Q: What is the target?

A: It is a bacterial dipeptidyl-peptidase SH3 domain-containing protein, or possibly one domain of it.

Q: Here is its sequence: MSRPADYSLPTETVGLTGPVRKPAPGTKPLRGDLAHIALAGQYLATQYVVPLCRKIGPNSVQLRLAMREDADIGASLPAGTPVELLDCAGEWAWIACGPEGPSGYVQLGALEPTE

And here is the starting minibinder, 67 residues long: QERYYPEVFYDEKTGELSQKLSKDKIYRLELYYNPKEDVFELYTYDGDDVRVQKIPPEKASGFVFYQ

The two are predicted to dock like this:
């Protein structure tokens, strides 16, 4: 059973100090429509998500920059690596290694619940 | 998975940009560039209500969802 990651949620207005530079693809859990909740003080997105705790299964994975098997790879993660699940679309999962990344797409079936 | 929706504030007096996140109220945001005035126009929809804020380009650099 997967549980939400334990992040403090802002209960009041959060300042956005600028200017910020757009991060390189796959380096932060930030995409055009959705961002990791911990980025709410740094980047403006149309939605923020509290991730679910997962881990990489028995085989290492490559973090793809798009939901395609032939997409560029931003990083690789070893088997058993704890990760955070941010979104699912079909068989694809968008994951990150925490709010500072890296982030990318893997097959949903490559993830296992923690514990 | 829990999703949060921002309500964005630009304070023209201080030049500060900030946001408040809501779980219970879904704000829809649209961002447009107005080349005649050289500003970004941020539309915030709360159901049928709409608020428009004009944000200088130097402050809009944090808008990831633009385009």
């Amino acid at each position: 059973m997967s549980r939400p990651a334990d992040y403090s949620l802002p209960t009041e207005t959060v300042g956005l100090t600028g200017p910020v530079r757009k991060p390189a693809p796959g380096t932060k859990p930030l995409r055009g429509d959705l961002a990791h909740i911990a980025l709410a003080g740094q980047y403006l997105a149309t939605q923020y998500v509290v991730p679910l705790c997962r881990k990489i299964g028995p085989n290492s994975v490559q973090l793809r920059l798009a939901m395609r098997e032939d997409a560029d790879i931003g990083a690789s993660l070893p088997a058993g690596t704890p990760v955070e699940l941010l979104d699912c679309a079909g068989e694809w999962a968008w994951i990150a290694c925490g709010p500072e990344g890296p982030s990318g797409y893997v097959q949903l079936g490559a993830l296992e619940p923690t514990e | 998975q829990e999703r949060y929706y921002p309500e964005v504030f630009y304070d023209e007096k201080t030049g500060e940009l900030s946001q408040k996140l809501s779980k219970d109220k879904i704000y829809r945001l649209e961002l447009y560039y107005n080349p005649k005035e050289d500003v970004f126009e941020l539309y915030t929809y709360d159901g049928d209500d709409v608020r428009v804020q004009k944000i200088p380009p130097e402050k809009a650099s944090g808008f990831v969802f633009y385009q």

Where do they meet?

A: The binder's first strand runs along target T46 to V50, its second pairs with target V14 and L16, and a loop near its C-terminus lies across target L44. All structures and effects on binding here are computed, so treat them as plausible estimates rather than measurements.

Q: In the first round, how would the binder mutation F65->L change engagement with the target?

A: Predicted engagement is unchanged, so the starting design stays. The phenylalanine rests on target L44, A45 and T46, while the smaller leucine reaches only L44. Binder V64 also loses its backbone hydrogen bond to target L44 but meets target K22.

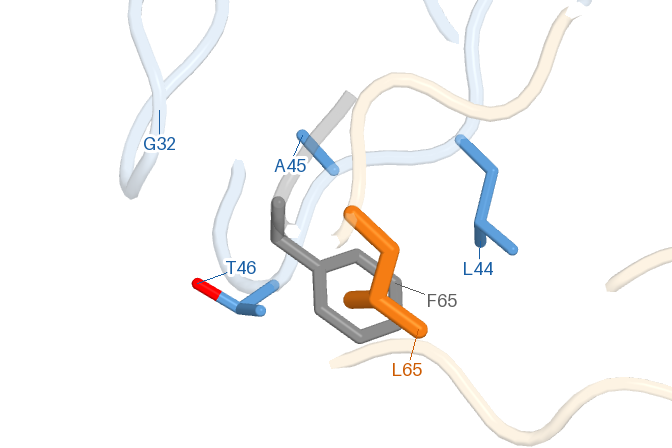
F65->L beside target L44, A45 and T46, with the old side chain gray, the new one orange and target residues blue. Here and below, any dashes link polar atoms that lie close in one sampled model; the text counts only contacts that most of the models share.

Q: Is K20->F a gain, a loss or neutral?

A: Neutral in the prediction. On the second strand, phenylalanine settles against target T13, which lysine only grazes, but that extra contact seems to add little.

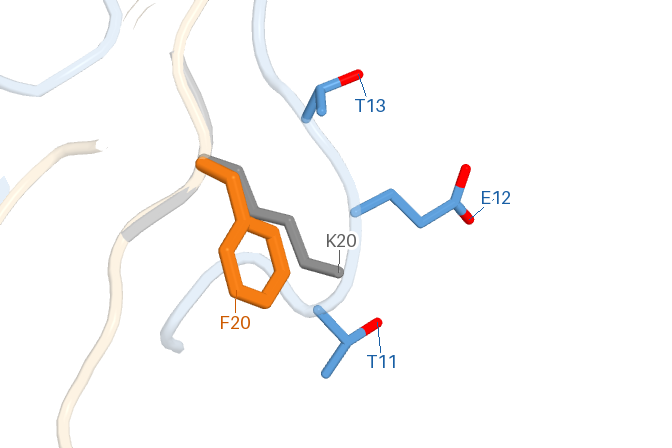
K20->F near target T11, E12 and T13.

Q: Would S18->M with F63->R be a gain or a loss for binding?

A: Neither, as modelled. Methionine lies along target T13 to G15, and arginine leaves target L44 to hydrogen bond with the backbone of target L16 and G18. Binder Q19 loses its hydrogen bond to target A40, so gains and losses may cancel.

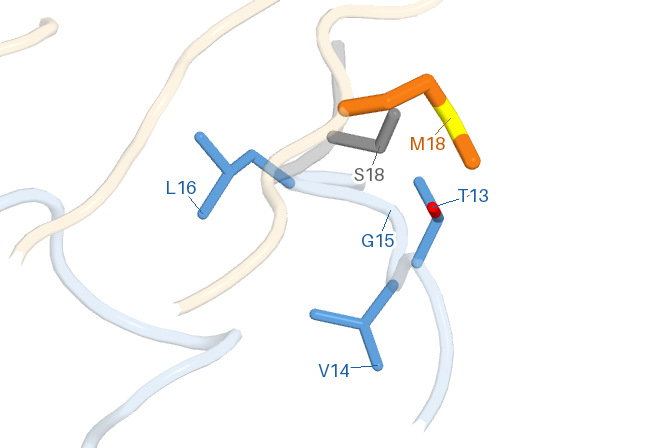
S18->M beside target T13 to L16.

Q: Does P6->A with N34->D weaken the interaction?

A: No, the predicted interaction is essentially unaffected. In the first strand, alanine gives up proline's contacts with target L44 and Y48, but it has the backbone NH that proline lacks and hydrogen bonds with target T46. Binder position 34 makes no lasting target contact either way.

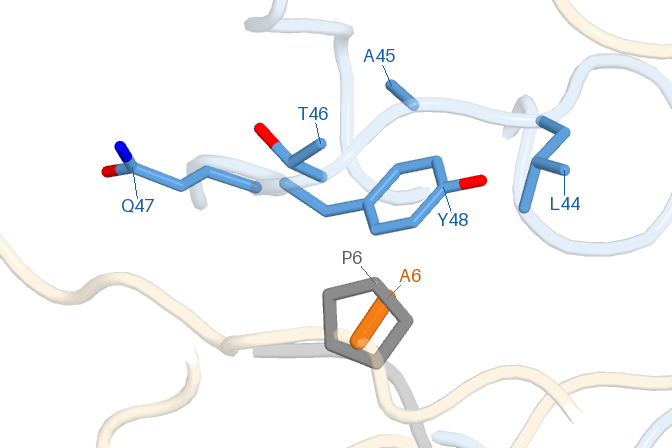
P6->A beside target L44 to Y48.

Q: How would S18->A change engagement?

A: It is expected to stay the same. Serine and alanine both merely brush target T13 to L16, so the hydroxyl appears dispensable.

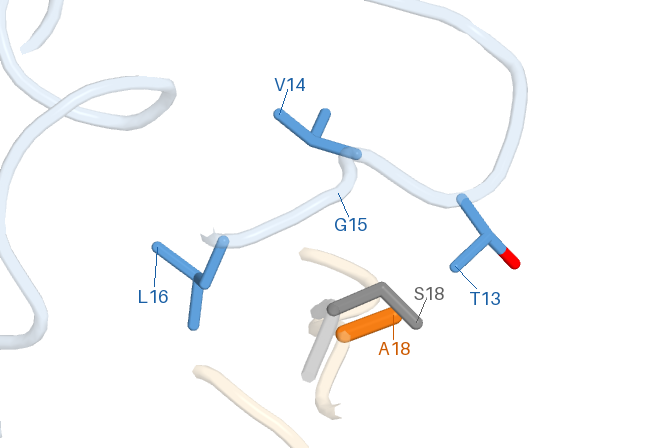
S18->A beside target T13 to L16.

Q: How would you label L17->W: gain, loss or neutral?

A: Neutral, as computed. Both residues lean on target L16 and pair with its backbone, a bond that needs no particular side chain. The larger ring finds no new partner.

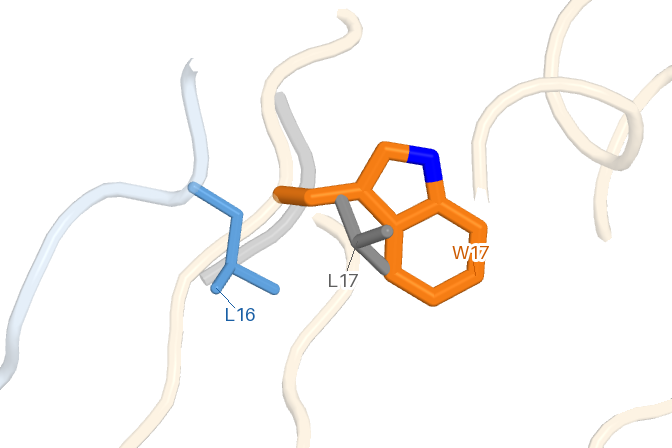
L17->W next to target L16.

Q: Would V64->N with F65->L be a gain or a loss?

A: Neither is predicted. The polar asparagine loses valine's contact with target Y43 but keeps target L30 and the backbone bond to target L44. This time leucine covers target L44 to T46, as phenylalanine does.

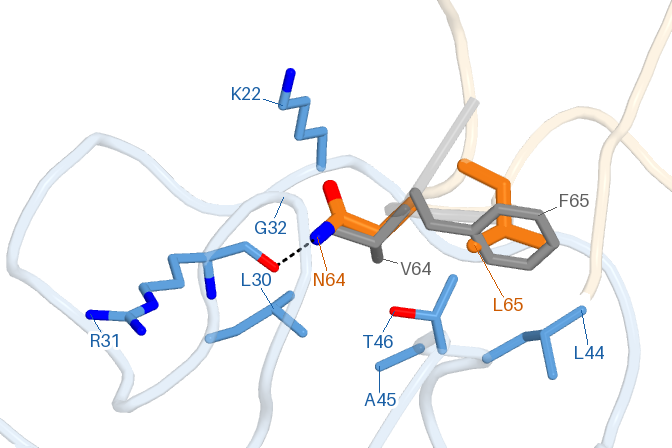
V64->N and F65->L near target L30 and L44 to T46.

Q: Does E2->L with R3->H weaken the interaction?

A: No, modelled binding holds steady. Leucine keeps the backbone bond to target V50. Histidine stays against target L34 and V49 but loses arginine's hydrogen bond to target Q47 and salt bridge to target D87, suggesting those polar links are not essential.

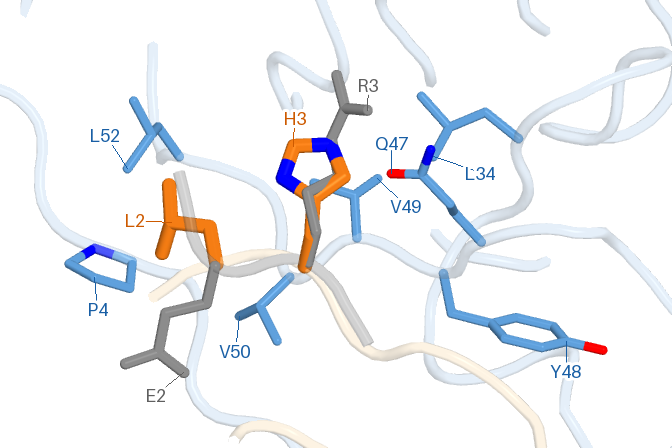
E2->L and R3->H near target L34 and Q47 to V50.

Q: What would L17->I with F63->V do to engagement?

A: The prediction leaves it unchanged. Isoleucine holds target L16 just as leucine does. Valine largely loses phenylalanine's contact with target L44, at no evident cost.

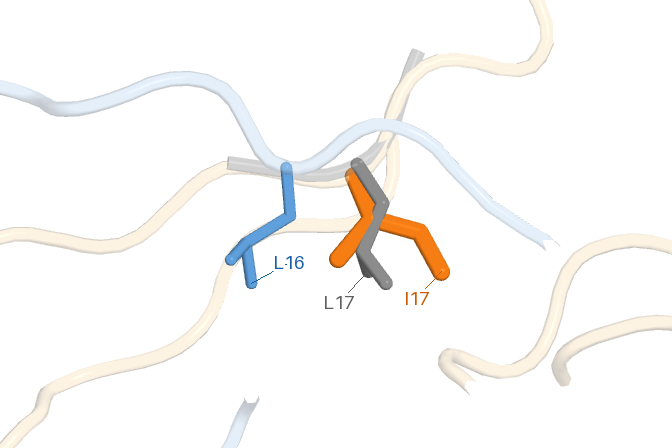
L17->I next to target L16.

Q: Is S18->N a gain, a loss or neutral?

A: Predicted neutral. Asparagine makes firmer contact with target G15 than serine does, but its amide adds no hydrogen bond to the target. The starting sequence is still the best design so far.

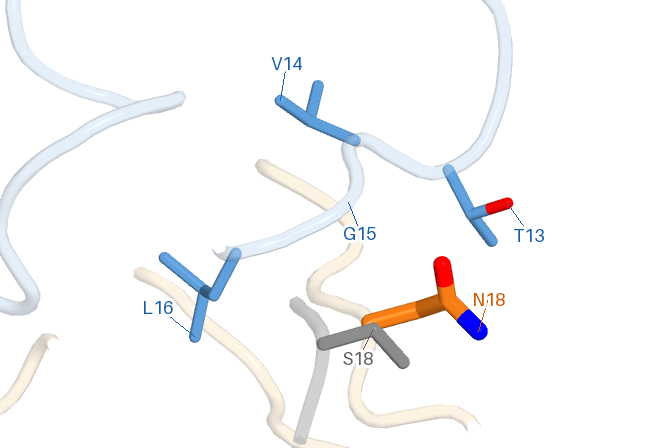
S18->N beside target T13 to L16.

Q: Would Q19->H with V64->M be a gain or a loss?

A: A predicted gain, and both mutations carry forward into the best design so far. Histidine keeps glutamine's hydrogen bonds to the backbone of target V14 and A40. It loses the one to target Y48, but adds packing against target V14, A40 and L44.

Methionine keeps valine's contacts with target L30 and Y43 and extends to target K22, G32 and L44. A flat ring and a longer, flexible chain probably fill this largely nonpolar surface better, though neither can take the credit alone.

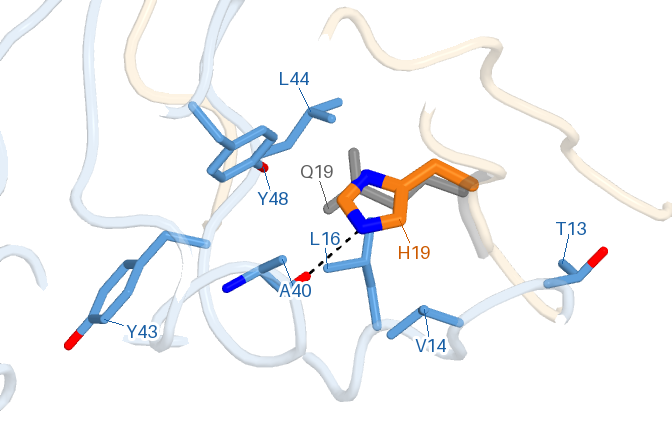
Q19->H among target V14, L16, A40, L44 and Y48.

Q: Does G62->Y with M64->V weaken the interaction?

A: No, the computed interaction is about the same, and the pair is not kept. Tyrosine adds contacts with target L16, G18 and P19, while valine gives up methionine's extra reach. Binder H19 may therefore explain the previous gain, or tyrosine may be compensating for the missing methionine.

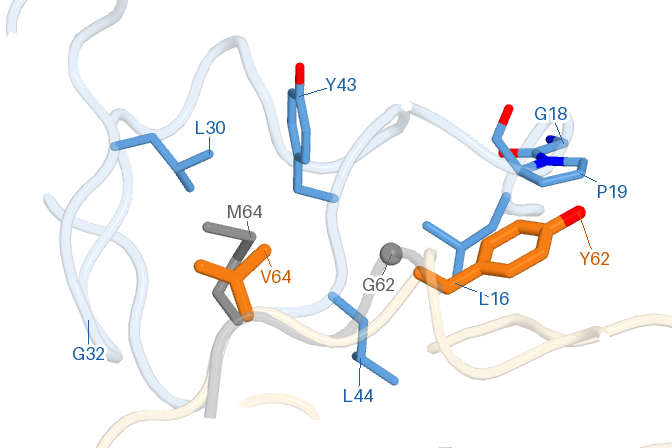
G62->Y and M64->V near target L16, P19, L30, Y43 and L44.

Q: How would H19->R change engagement?

A: It weakens predicted engagement, so histidine stays. Arginine keeps the hydrogen bonds to target V14 and A40 but loses packing against target A40, L44 and Y48. Binder G62 and F65 also let go of target L44. A long, charged side chain seems to suit this pocket less well than histidine or the neutral glutamine.

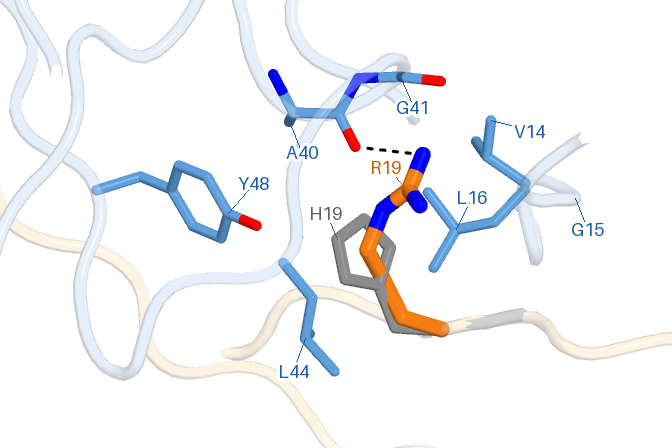
H19->R among target V14, L16, A40, L44 and Y48.

Q: What label does Y27->F get: gain, loss or neutral?

A: Neutral, by prediction. This binder loop position has no consistent contact with the target, with or without the hydroxyl.

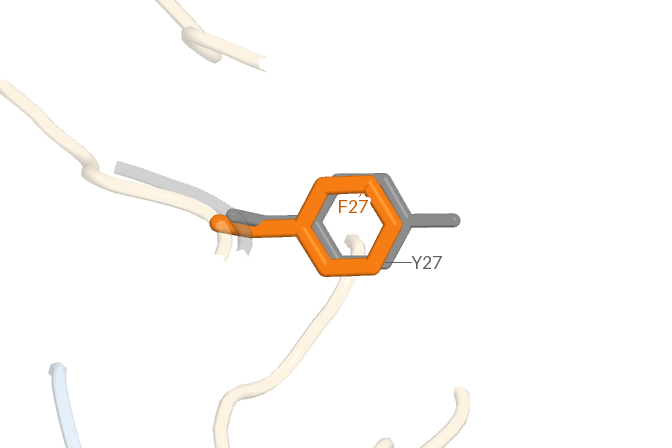
Y27->F, with no target residue close enough to draw.

Q: Would G62->N be a gain or a loss?

A: A large predicted gain, and N62 joins H19 and M64 in the best design so far. Glycine offers only a backbone bond to target L44. Asparagine keeps it and adds hydrogen bonds to the backbone of target T17 and Q42.

Its short amide plausibly bridges two target loops, which the tyrosine tried here does not do despite its added packing. That apparently outweighs two lost contacts, binder P6 with target L44 and binder M64 with target K22.

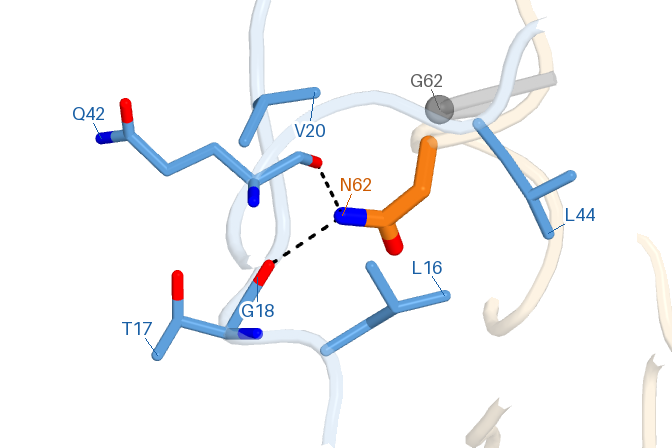
G62->N among target T17, G18, Q42 and L44.

Q: Does E2->R weaken the interaction?

A: No, it is expected to be essentially unaffected, and glutamate stays. Arginine keeps the backbone pairing with target V50 and adds contacts with target V49 and L52, while binder Q1 loses its hold on target V49 and L85. The neighbors may simply be trading contacts.

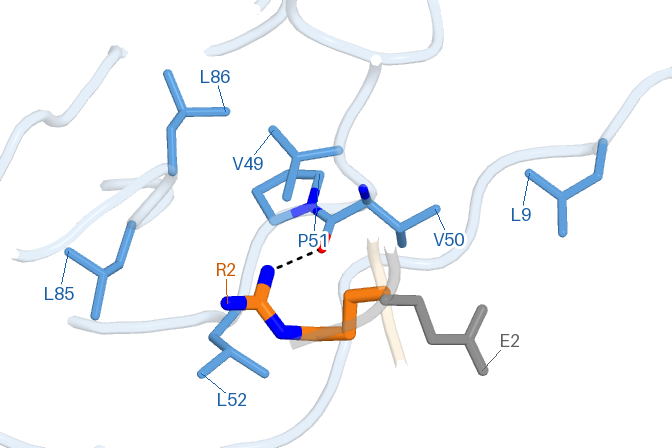
E2->R near target V49, V50, L52 and L85.

Q: How would E2->W with F63->H change engagement?

A: It greatly weakens predicted engagement, and both are dropped. Tryptophan keeps the backbone bond to target V50 but no longer packs against it. Histidine trades phenylalanine's packing on target L44 for target L16 and T17, and hydrogen bonds to the backbone of target Q42 and L44.

Meanwhile binder N62 loses its bond to target T17, and binder S61 releases target P19 and V20. Histidine may be displacing the asparagine bridge, but its effect cannot be separated from tryptophan's.

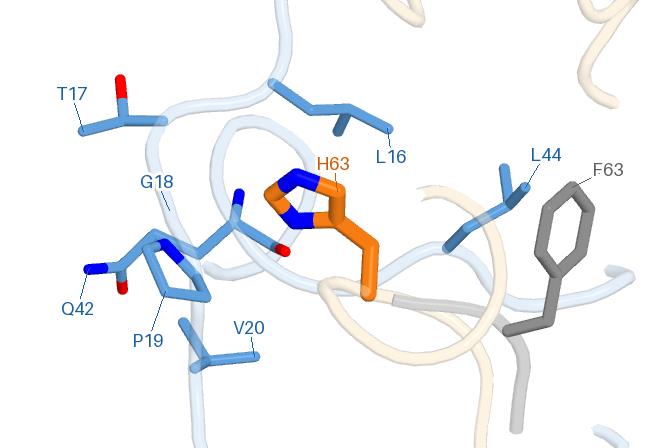
F63->H near target L16, T17, Q42 and L44, with the old binder laid onto the new pose.

Q: Is E2->M with F65->V a gain, a loss or neutral?

A: A large computed loss, so neither is kept. Methionine preserves glutamate's contacts with target V50. Valine touches only target T46, whereas phenylalanine here also covers target G32, L44 and A45. The short, branched side chain may leave that patch bare. Still, leucine sheds contacts in the first round without penalty, so contacts do not fully explain the drop, and methionine may contribute.

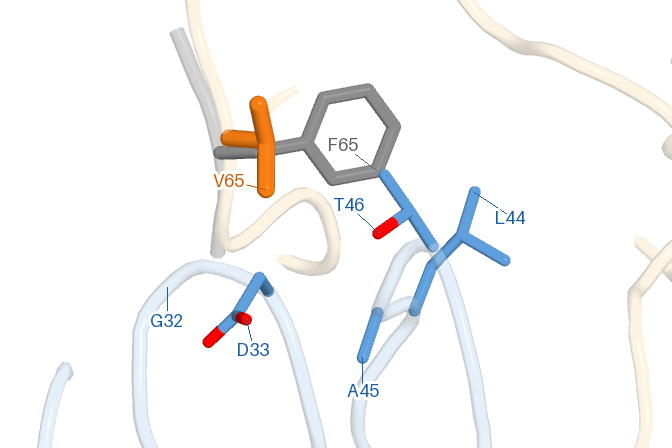
F65->V near target G32 and L44 to T46.

Q: Would Y5->R be a gain or a loss?

A: A predicted loss, so tyrosine stays. Both side chains lie against target Q47, and the only contact lost is binder E2's packing against target V50. An aromatic ring may support the first strand better, but the contacts leave the cause unclear.

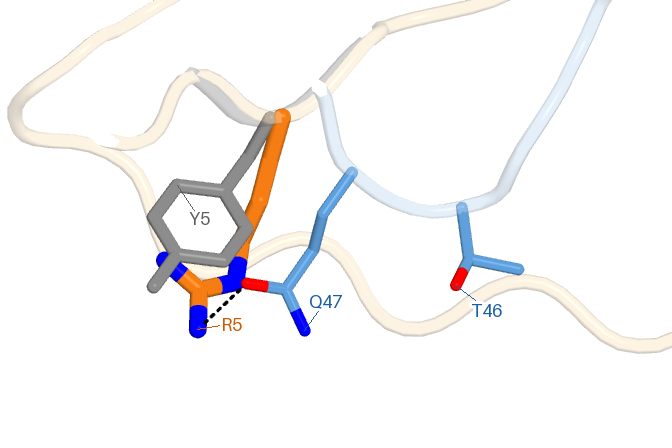
Y5->R beside target T46 and Q47.

Q: Which design is best overall?

A: The one carrying Q19->H, G62->N and V64->M. It is predicted to bind far better than the start, with a confidently modelled interface.

Its sequence is: QERYYPEVFYDEKTGELSHKLSKDKIYRLELYYNPKEDVFELYTYDGDDVRVQKIPPEKASNFMFYQ

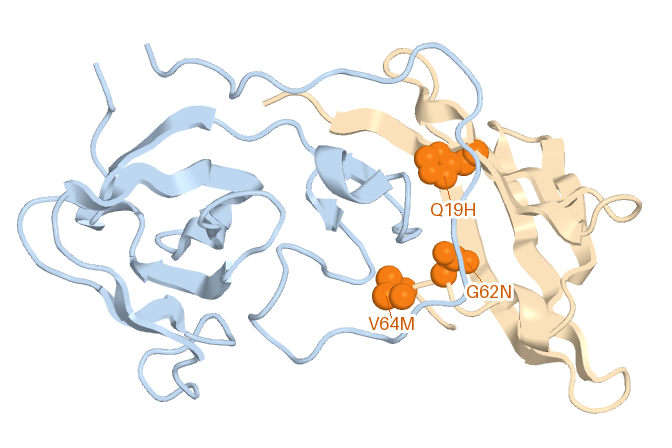
The final complex, with the target pale blue, the binder pale orange and the side chains that differ from the start as orange spheres.

Q: What does this target want from a binder?

A: The predictions favor a frame of backbone hydrogen bonds: binder positions 2 and 4 with target V50 and Y48, positions 17 and 19 with target L16 and V14, and positions 62 and 64 with target L44.

On that frame, the clearest preference is a short amide, asparagine, at binder position 62, reaching the backbone of target T17 and Q42. Histidine at 19, against target L16 and A40, is favored together with methionine at 64, against target L30, Y43 and L44. Extra bulk at binder positions 17, 18 and 20 brings no predicted benefit.

The predictions disfavor arginine at binder positions 5 and 19, and the pairs E2->W with F63->H and E2->M with F65->V. Keeping the binder's aromatic Y5, F63 and F65 is the cautious choice, although the last two tolerate some replacements in the starting design.